# Reading an antibody interface on a DUF3077 domain-containing protein, one step at a time

The target is a DUF3077 domain-containing protein from Pseudomonas, and the binder is an antibody Fv.

Target: MYKVTPNPPNDPNLALDQAQPPSSSLFSVTDDASSEMLIANSYETFSSVTALLLDLSDELTGKQRDVALAIHQLSELSVLLVDKLMARESASTVS

Starting design: VH: EVQLVESGGVLVKPGGSLKLSCAASGFSIIFYFMSWVRQTPEKRLEWVATITLLGARKYYTDDVKGRFTVSRDNARNNLFLQMSHLRSEDTGIYYCSRGRFLPTKEFWGRGTTLTVSS VL: DIQMTQSPTSLSVSVGETVTITCRISENRFSYVAWYQQKEGKSPQLLVYADDNLEDGVPSRFSGSGSGTQYSLKINSLQSEDFGNYYCQHSRYGRRTFGGGTKVEIK

Backbone model:
């Protein structure tokens, strides 16, 4: 079973880099990439971006802070959209 | 039905270590932020830790940093809290809870009681 | 750390009365406020999230309001099942702080 989280980006020469181009390991169409895992990773990514923007806004003032908070609102929307996809995925597989 | 069942709370002496578990059923924890919250004997609620869906971010209240570690096993639907250097002020009922990015669709377990006393 | 001051500490009221519980936050930082109800012997239940949004299944007699450093929970026409403890909670992703609580009990 393939690992849930990919390795941190600390070495572009990953163990998946056999004789094939490394880019093929990033876009697998195998069964290892379930809809559940794709949605969870998307949610994790967008929610992480959203949280980091909020943390950044604490270190800013004036217009820069206003811009960071505006971007935070857009990222928050992305999380809410993925949340809707997650709810639909749960209903289609559980029901 | 959705259930969260905490376990592992016992009487422990100060300085001791303990691991709490939270077993989830009726849903998959992979879709939820998971948190530990404790309630003191004085009925105060104190947030302890939060872990994101895949563990990319872990947050701790300042009081427990360096002493507690939150972790999750999504394949087995379990949440854990590893505690060390326990103090009397760690005494309380420990709840696990599920939530989302905004705190909606929350569900809390029934708690497990930890007592830290000589 | 953010401190939350919740008031009153307790209320003695009758069914049908309207109550208001308030929370003040020590710093005006971007965040979200939530409100929880805890009945005797039960775990807390979310009532209001992100300042003024009702959680699914929560009666419309509950409402949240506020901005900046001041937030309120209002219970219109309190019912017998509404007696219990209420907590406000400030959150910034991963970090949460609860108010000291308000005990709402029958007069």
């Amino acid at each position: 079973m393939y690992k849930v989280t990919p390795n941190p980006p600390n070495d572009p020469n990953l163990a998946l880099d056999q004789a094939q181009p490394p880019s093929s390991s990033l876009f697998s169409v195998t069964d290892d990439a379930s809809s559940e895992m794709l949605i969870a990773n998307s949610y994790e990514t967008f929610s992480s971006v959203t949280a980091l923007l909020l943390d950044l806004s604490d270190e800013l003032t004036g217009k820069q802070r206003d811009v960071a908070l505006a971007i935070h609102q857009l990222s928050e929307l992305s999380v809410l959209l993925v949340d809707k996809l997650m709810a639909r995925e749960s209903a289609s597989t559980v029901s | 039905e959705v259930q969260l069942v905490e376990s592992g709370g016992v009487l422990v002496k100060p300085g001791g270590s303990l691991k709490l578990s939270c077993a989830a059923s009726g849903f998959s924890i992979i879709f939820y932020f998971m948190s530990w919250v404790r309630q003191t004997p004085e009925k105060r609620l104190e947030w302890v830790a939060t872990i994101t869906l895949l563990g990319a971010r872990k947050y701790y209240t300042d009081d427990v940093k360096g002493r507690f570690t939150v972790s999750r096993d999504n394949a087995r639907n379990n949440l854990f809290l590893q505690m060390s250097h326990l103090r009397s002020e760690d005494t309380g009922i420990y709840y696990c809870s599920r939530g989302r990015f905004l705190p909606t669709k929350e569900f809390w377990g029934r708690g497990t009681t930890l007592t830290v006393s000589s | 750390d953010i401190q939350m001051t919740q008031s009153p500490t307790s209320l003695s009221v009758s069914v049908g009365e309207t109550v208001t519980i308030t929370c003040r936050i020590s710093e005006n930082r971007f965040s979200y406020v939530a409100w929880y109800q805890q009945k005797e012997g039960k775990s807390p239940q979310l009532l209001v999230y992100a300042d003024d949004n009702l959680e699914d299944g929560v009666p419309s007699r509950f409402s949240g309001s506020g901005s900046g450093t001041q937030y309120s929970l209002k219970i219109n026409s309190l019912q017998s099942e509404d007696f219990g403890n209420y907590y406000c909670q400030h959150s910034r992703y991963g970090r949460r702080t609860f108010g000291g609580g308000t005990k709402v009990e029958i007069k």

The structures and every shift in binding described here were computed, not measured. Residues are numbered sequentially along each chain, with H: for the binder's heavy chain and L: for its light chain; residues without a prefix belong to the target.

## CDR-H2 and its neighbors

The first step paired H:T52Y in CDR-H2 with L:Y93L in CDR-L3. Computed binding went down sharply. H:Thr52 had hydrogen-bonded to Glu44, while L:Tyr93 lay against Thr50, Ala51 and Leu54 and hydrogen-bonded to Glu76. The model gave no reliable placement for the edited pair, so the new contacts can't be read. Leucine cannot make a side-chain hydrogen bond, which may be part of the loss. The working design stayed as it was.

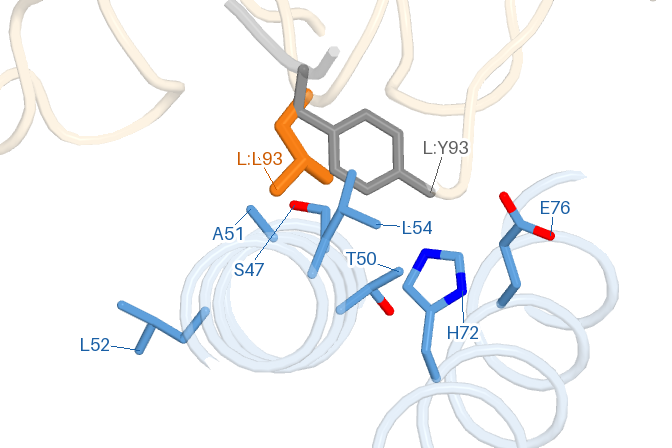
L:Y93L with the old side chain in gray, the new one in orange and target residues including Thr50, Leu54 and Glu76 in blue, laid onto the earlier pose. Each close-up shows one of several predicted models, with close polar atoms joined by dashes; the discussion ignores those that don't recur across predictions.

Next came H:L54N in CDR-H2 with H:R100M in CDR-H3. The predicted effect was strongly negative, and the edits were dropped. H:Leu54 had touched Ala40, Asn41 and Glu44, and its backbone hydrogen-bonded to Glu44. H:Arg100 had formed a salt bridge with Asp83 and rested on Met86. Again no trustworthy pose emerged. Methionine carries no charge to pair with Asp83, a plausible contributor.

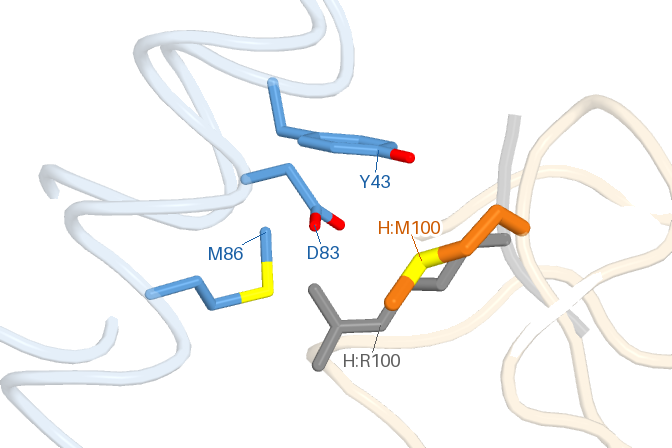
H:R100M near Tyr43, Asp83 and Met86, laid onto the earlier pose.

H:F31N in CDR-H1 was then combined with H:L54I. This pair was heavily disfavored by the calculation, and the working design was kept. H:Phe31 had made contact with Glu36 and Met86; H:Leu54 had the contacts just described. With no dependable pose, the contacts cannot explain the result, though small, polar asparagine is a poor stand-in for a large aromatic ring beside Met86.

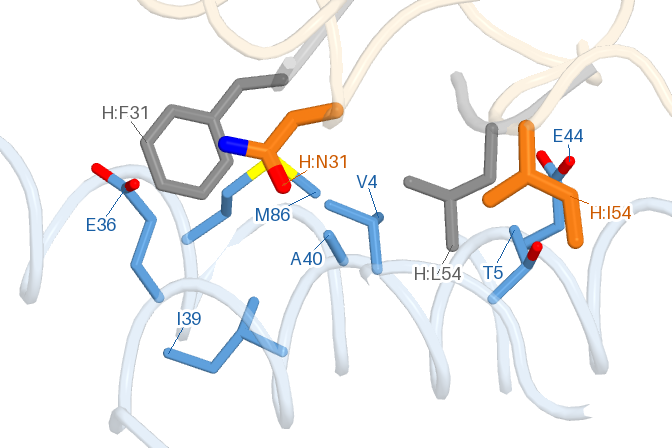
H:F31N and H:L54I near Glu36, Ala40, Glu44 and Met86, laid onto the earlier pose.

## Arg57 and the light-chain edge

H:R57T in CDR-H2 and H:F101K in CDR-H3 were introduced together, and they were predicted to diminish binding by a wide margin. H:Arg57 had hydrogen-bonded to Ser47 and Ser48; threonine made only glancing contact with Glu44 and Ser48. H:Phe101 had sat against Tyr43, Ser47, Thr50 and Val79. Lysine kept the backbone hydrogen bond to Tyr43 but none of that side-chain contact, perhaps because a charged group suits this partly greasy patch badly. Neither edit was carried forward.

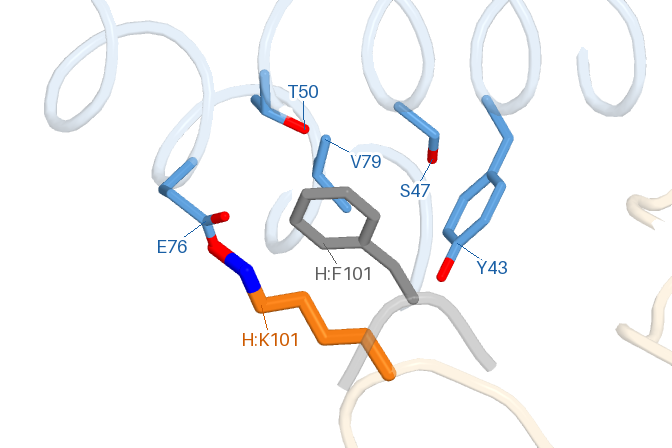
H:F101K near Tyr43, Ser47, Thr50 and Val79.

H:R57K was paired with L:R29L in CDR-L1. Computed binding fell steeply. H:Lys57 lost the hydrogen bonds to Ser47 and Ser48 and only brushed Glu44, although it kept the positive charge. L:Arg29 had paired with Asp58, which uncharged leucine cannot do. Elsewhere, L:Arg92 lost its salt bridge with Asp55 and L:Tyr93 its hydrogen bond to Glu76. The working design was unchanged.

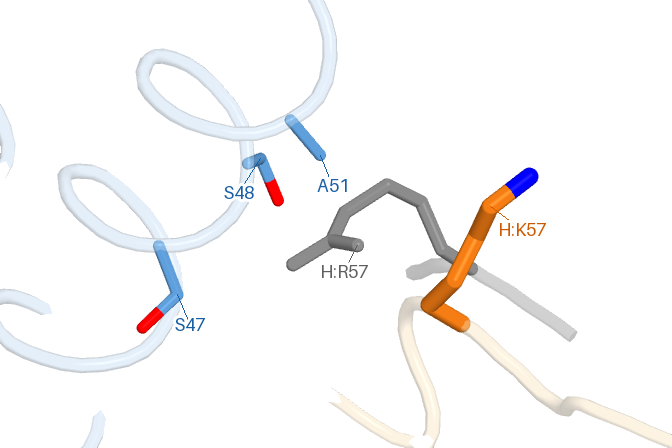
H:R57K near Ser47, Ser48 and Ala51.

The same two positions changed again, this time as H:R57Y and L:R29S. The predicted effect was negative, and large. H:Tyr57 lay against Ser48 and Leu52 but made neither of arginine's hydrogen bonds. L:Ser29 grazed Leu54 and Arg65, without the charge needed to pair with Asp58. The same two light-chain contacts disappeared as in the previous step. Both positions returned to arginine.

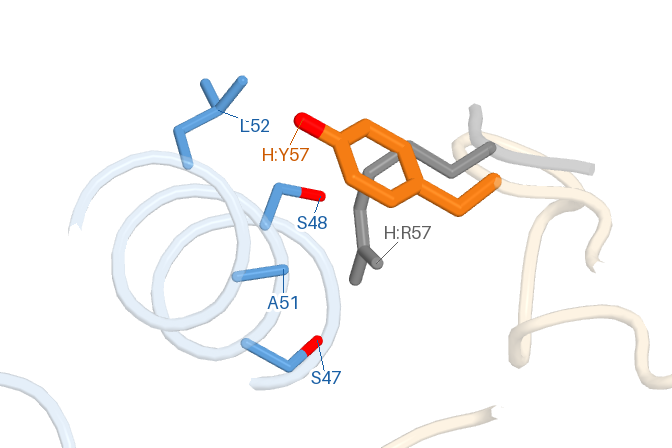
H:R57Y near Ser47, Ser48 and Leu52.

H:F33R in CDR-H1 and H:T52G in CDR-H2 followed. The pair was strongly disfavored by the calculation and was set aside. H:Phe33 had been only lightly in contact with Tyr43 and Ser47, and so was arginine. Glycine, having no side chain, could not replace threonine's hydrogen bond to Glu44. The backbone hydrogen bonds from H:Leu54 and H:Gly55 to Glu44 also vanished, as did the contact between H:Ile30 and Glu36.

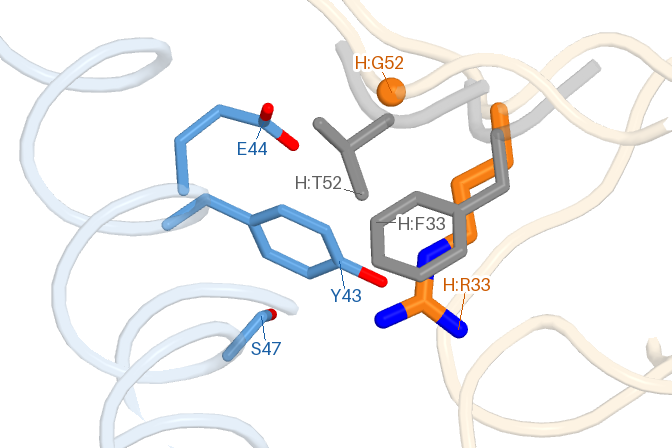
H:F33R and H:T52G near Tyr43, Glu44 and Ser47.

## CDR-H3 and CDR-L3

Two CDR-H3 edits, H:R100Q and H:L102V, came next. Computed binding went down, and the working design stood. Glutamine still hydrogen-bonded to Asp83, but the salt bridge and the contact with Met86 were gone. H:Leu102 had rested on Leu80, which the smaller valine only grazed. L:Arg92 also lost its salt bridge with Asp55. A neutral side chain may be a weaker partner for Asp83 than a charged one.

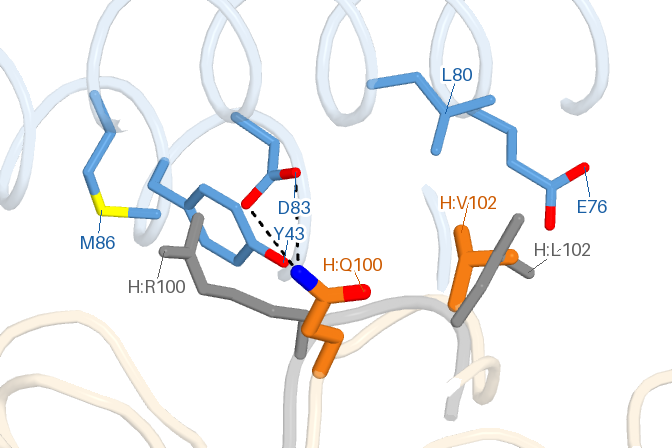
H:R100Q and H:L102V near Leu80, Asp83 and Met86.

In CDR-L3, L:R92I and L:Y93I were made together. Binding was predicted to drop far below that of the working design, which remained in place. L:Arg92 had formed salt bridges with Asp55 and Asp58, and its side chain had hydrogen-bonded to the backbone of Leu54; isoleucine kept only the contact with Leu54. L:Ile93 still touched Thr50, Ala51 and Leu54 but lost tyrosine's hydrogen bond to Glu76. The missing polar contacts probably mattered, since the greasy ones largely survived.

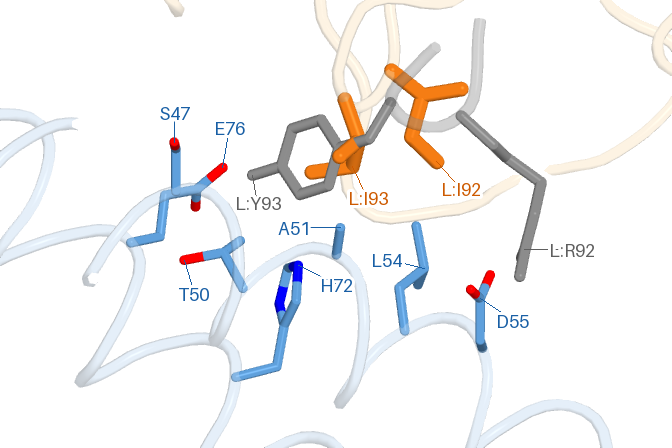
L:R92I and L:Y93I near Leu54, Asp55 and Glu76.

## CDR-H1 and the Glu36 side

H:S28K in CDR-H1 was joined by H:L53V in CDR-H2. The pair was predicted to boost binding, and both edits were carried forward. H:Ser28 had only skimmed Glu36, whereas lysine formed a salt bridge with it, a natural match of opposite charges. H:Val53 kept its backbone hydrogen bond to Glu44 and its contact with Tyr43, gave up Ala40 and Met86, and gained contact with Glu44. The new salt bridge is a likely source of the gain, but the two edits were never separated.

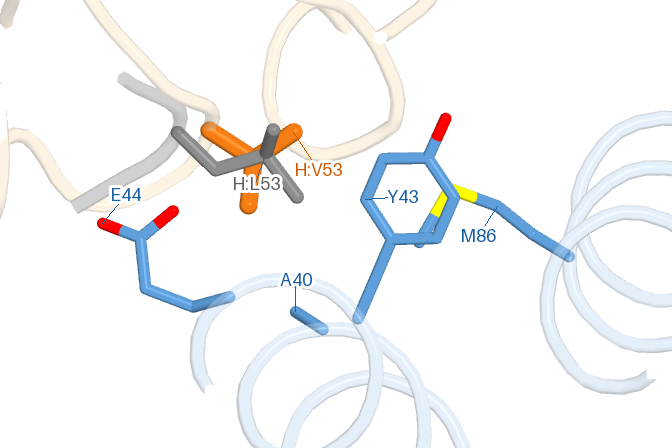
H:L53V near Ala40, Tyr43, Glu44 and Met86.

On this new working design, H:F31V and H:V53A were combined. Computed binding went down sharply, and neither edit was kept. H:Phe31 now reached Glu36, Met86, Glu89 and Ser90; valine held on to Met86 alone. H:Ala53 kept Tyr43 and the backbone hydrogen bond but lost its side-chain contact with Glu44. Both replacements were smaller, which fits the thinner contact.

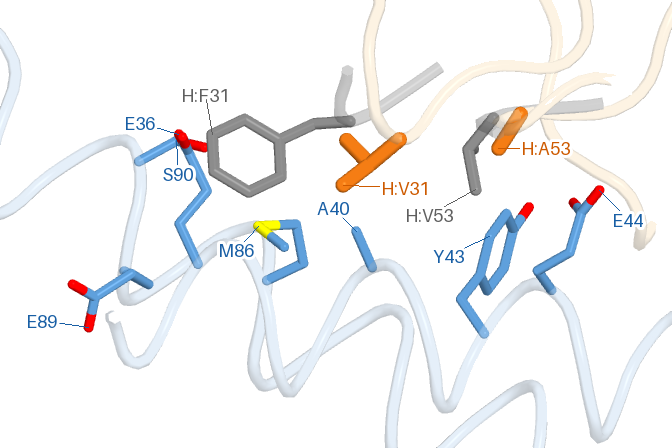
H:F31V and H:V53A near Glu36, Tyr43, Glu44, Met86 and Glu89.

H:F27P in CDR-H1 was then paired with a return to H:R100Q. The predicted effect was negative, and the working design held. H:Phe27 had no steady contact with the target, and neither did proline. H:Gln100 lost the salt bridge with Asp83 and only grazed Tyr43 and Met86, while H:Phe31 gained contact with Ile39. Losing the charge pair is a reasonable suspect, though proline's influence on the loop can't be excluded.

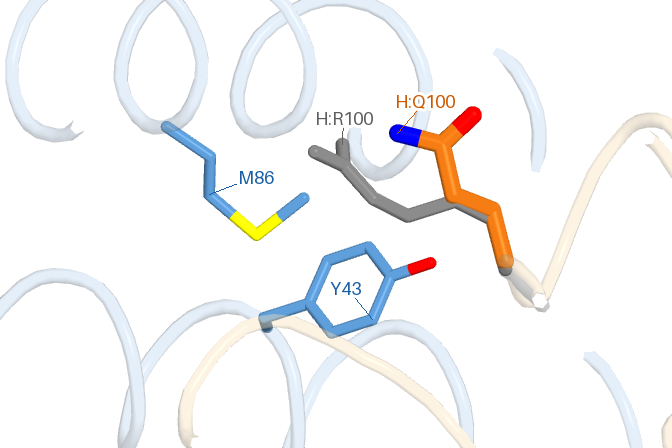
H:R100Q near Tyr43 and Met86, with the old binder laid onto the new pose.

H:K28D was made alongside L:F30L in CDR-L1. The calculation disfavored the pair strongly, so lysine and phenylalanine stayed. Aspartate placed a negative charge close to negative Glu36, where repulsion would be expected. L:Leu30 kept Leu54 but lost His72. The whole pose shifted too, and hydrogen bonds from H:Gly55 to Glu44 and from H:Arg57 to Ser47 and Ser48 were lost.

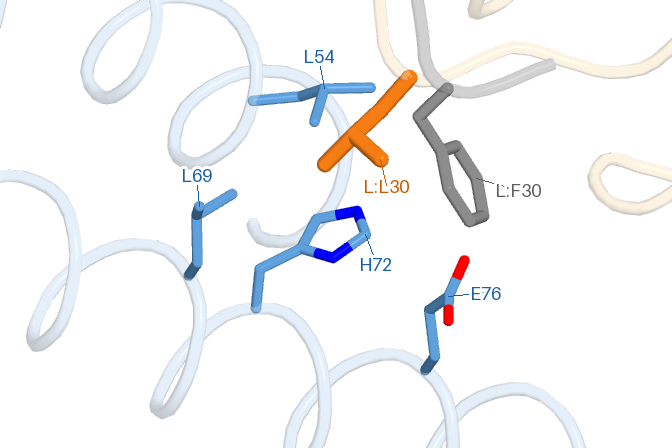
L:F30L near Leu54, Leu69 and His72.

## The Phe101 pocket

H:G26M in CDR-H1 and H:F101S in CDR-H3 were the next pair. Binding was predicted to weaken, and both were discarded. Position H:26 had no steady target contact before or after. H:Phe101 had touched Tyr43, Ser47, Thr50, Ala51 and Val79; serine kept only Tyr43, along with the backbone hydrogen bond to it. Serine's small, polar side chain offers little to fill the space.

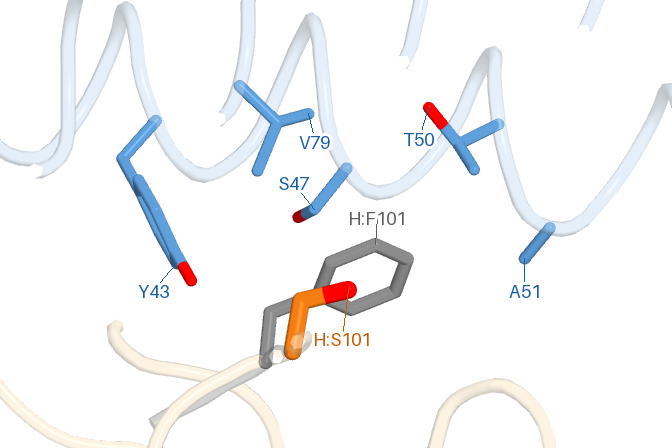
H:F101S near Tyr43, Ser47, Thr50, Ala51 and Val79.

H:K58T in CDR-H2 accompanied H:F101L. Computed binding declined, leaving the working design in place. Position H:58 made no steady contact with either residue. H:Leu101 preserved the backbone hydrogen bond to Tyr43, but its side chain touched only Ser47. L:Phe30 picked up contact with Glu76. Leucine is greasy but smaller than phenylalanine and not aromatic, which may explain the reduced contact.

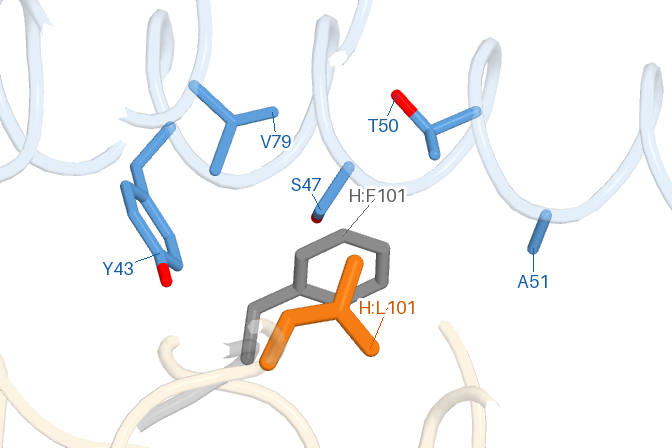
H:F101L near Tyr43, Ser47, Thr50, Ala51 and Val79.

H:F101V was tested with L:R92N. The predicted effect was negative, and neither edit was retained. H:Val101 kept the backbone hydrogen bond to Tyr43 and contact with Val79 only. L:Asn92, being uncharged, could not hold the salt bridges with Asp55 and Asp58. H:Arg57 formed a salt bridge with Asp55 instead, but gave up its hydrogen bonds to Ser47 and Ser48.

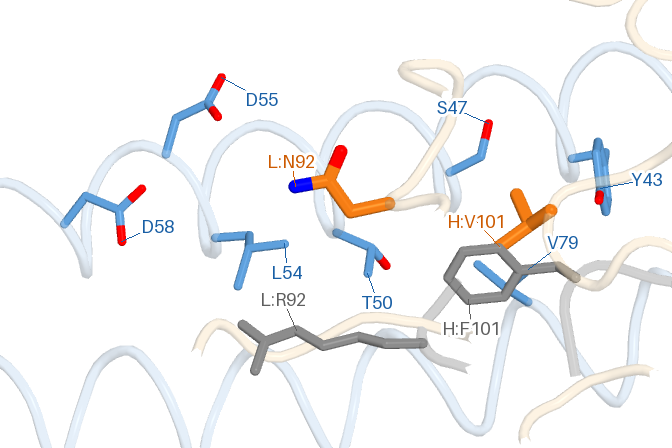
H:F101V and L:R92N near Tyr43, Thr50, Asp55, Asp58 and Val79.

## Beyond the contact surface, and back to CDR-H2

H:I29F in CDR-H1 was combined with H:E106D in CDR-H3. Computed binding went up, and both edits joined the working design. Neither position touched the target steadily, before or after. Nearby, H:Lys28 gained contact with Glu89 and Ser90, and H:Ile30 with Met37, while L:Arg92 lost its contact with Leu54. A subtle resettling of CDR-H1 is possible, but the contacts do not show how either edit would cause it.

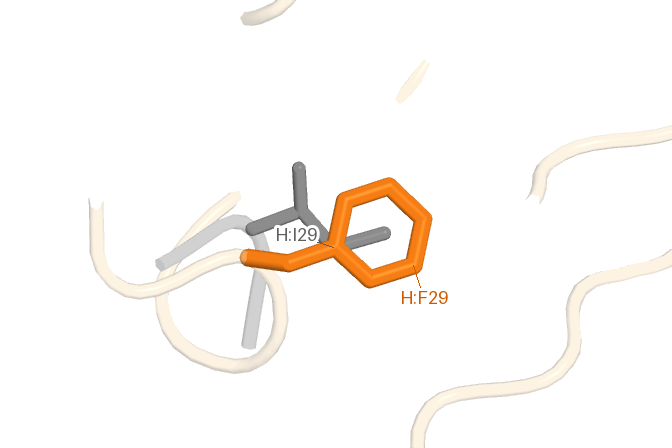
H:I29F in CDR-H1, with no target residue close enough to be drawn.

H:L54N returned, now with H:R57K. Binding was predicted to fall drastically, and the working design was left alone. H:Leu54 had touched Ala40, Asn41 and Glu44, and H:Arg57 had hydrogen-bonded to Ser47 and Ser48. No reliable pose was found, so the contacts offer no direct explanation; swapping a greasy side chain for a polar one beside Ala40 may have hurt.

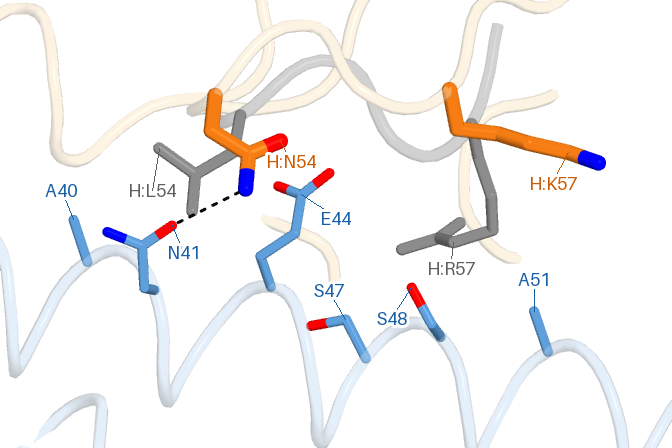
H:L54N and H:R57K near Ala40, Asn41, Glu44, Ser47 and Ser48.

The best design overall therefore carried H:S28K, H:I29F, H:L53V and H:E106D. Its computed binding was far better than the starting design's.

Final design: VH: EVQLVESGGVLVKPGGSLKLSCAASGFKFIFYFMSWVRQTPEKRLEWVATITVLGARKYYTDDVKGRFTVSRDNARNNLFLQMSHLRSEDTGIYYCSRGRFLPTKDFWGRGTTLTVSS VL: DIQMTQSPTSLSVSVGETVTITCRISENRFSYVAWYQQKEGKSPQLLVYADDNLEDGVPSRFSGSGSGTQYSLKINSLQSEDFGNYYCQHSRYGRRTFGGGTKVEIK

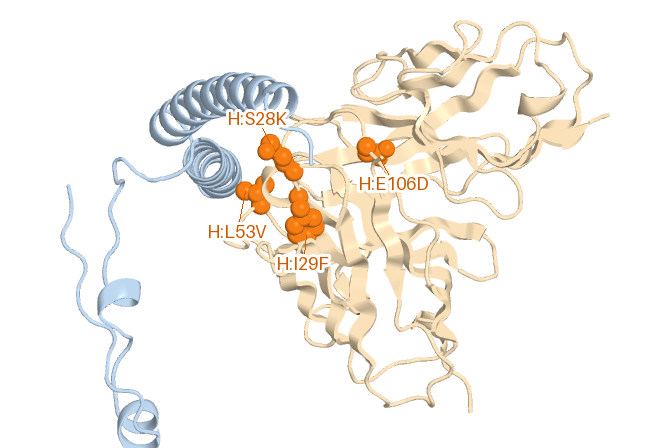
The whole final complex, with the target in pale blue, the binder in pale orange and the side chains of H:S28K, H:I29F, H:L53V and H:E106D as orange spheres.

## What this target wants from a binder

The predictions favor a large aromatic side chain at H:101, set among Tyr43, Ser47, Thr50, Ala51 and Val79. Lysine, serine, leucine and valine all fared worse there, even though each kept the backbone hydrogen bond. Phenylalanine is also favored at H:31, near Glu36 and Met86, over asparagine or valine.

CDR-H2 meets Glu44 and the serines beside it. Here the predictions favor threonine at H:52, leucine at H:54 and arginine at H:57. Lysine at H:57 did badly in both of its pairings, which hints that positive charge alone is not enough. Valine at H:53 was part of an improvement, and trimming it to alanine was part of a loss.

Charge should complement the target: lysine at H:28 facing Glu36, arginine at H:100 facing Asp83, and arginine at L:29 facing Asp58. A negative residue at H:28 is best avoided. At L:93, tyrosine is favored for joining greasy contact with hydrogen bonding. L:Arg92 is less certain: replacing it accompanied losses, yet it makes no listed contact in the final model.

Every step changed two residues, so these lessons rest on patterns across pairs, not on isolated effects. They are firmest at H:101, where four different replacements all lowered computed binding, and weakest at H:29 and H:106, where the gain has no visible explanation.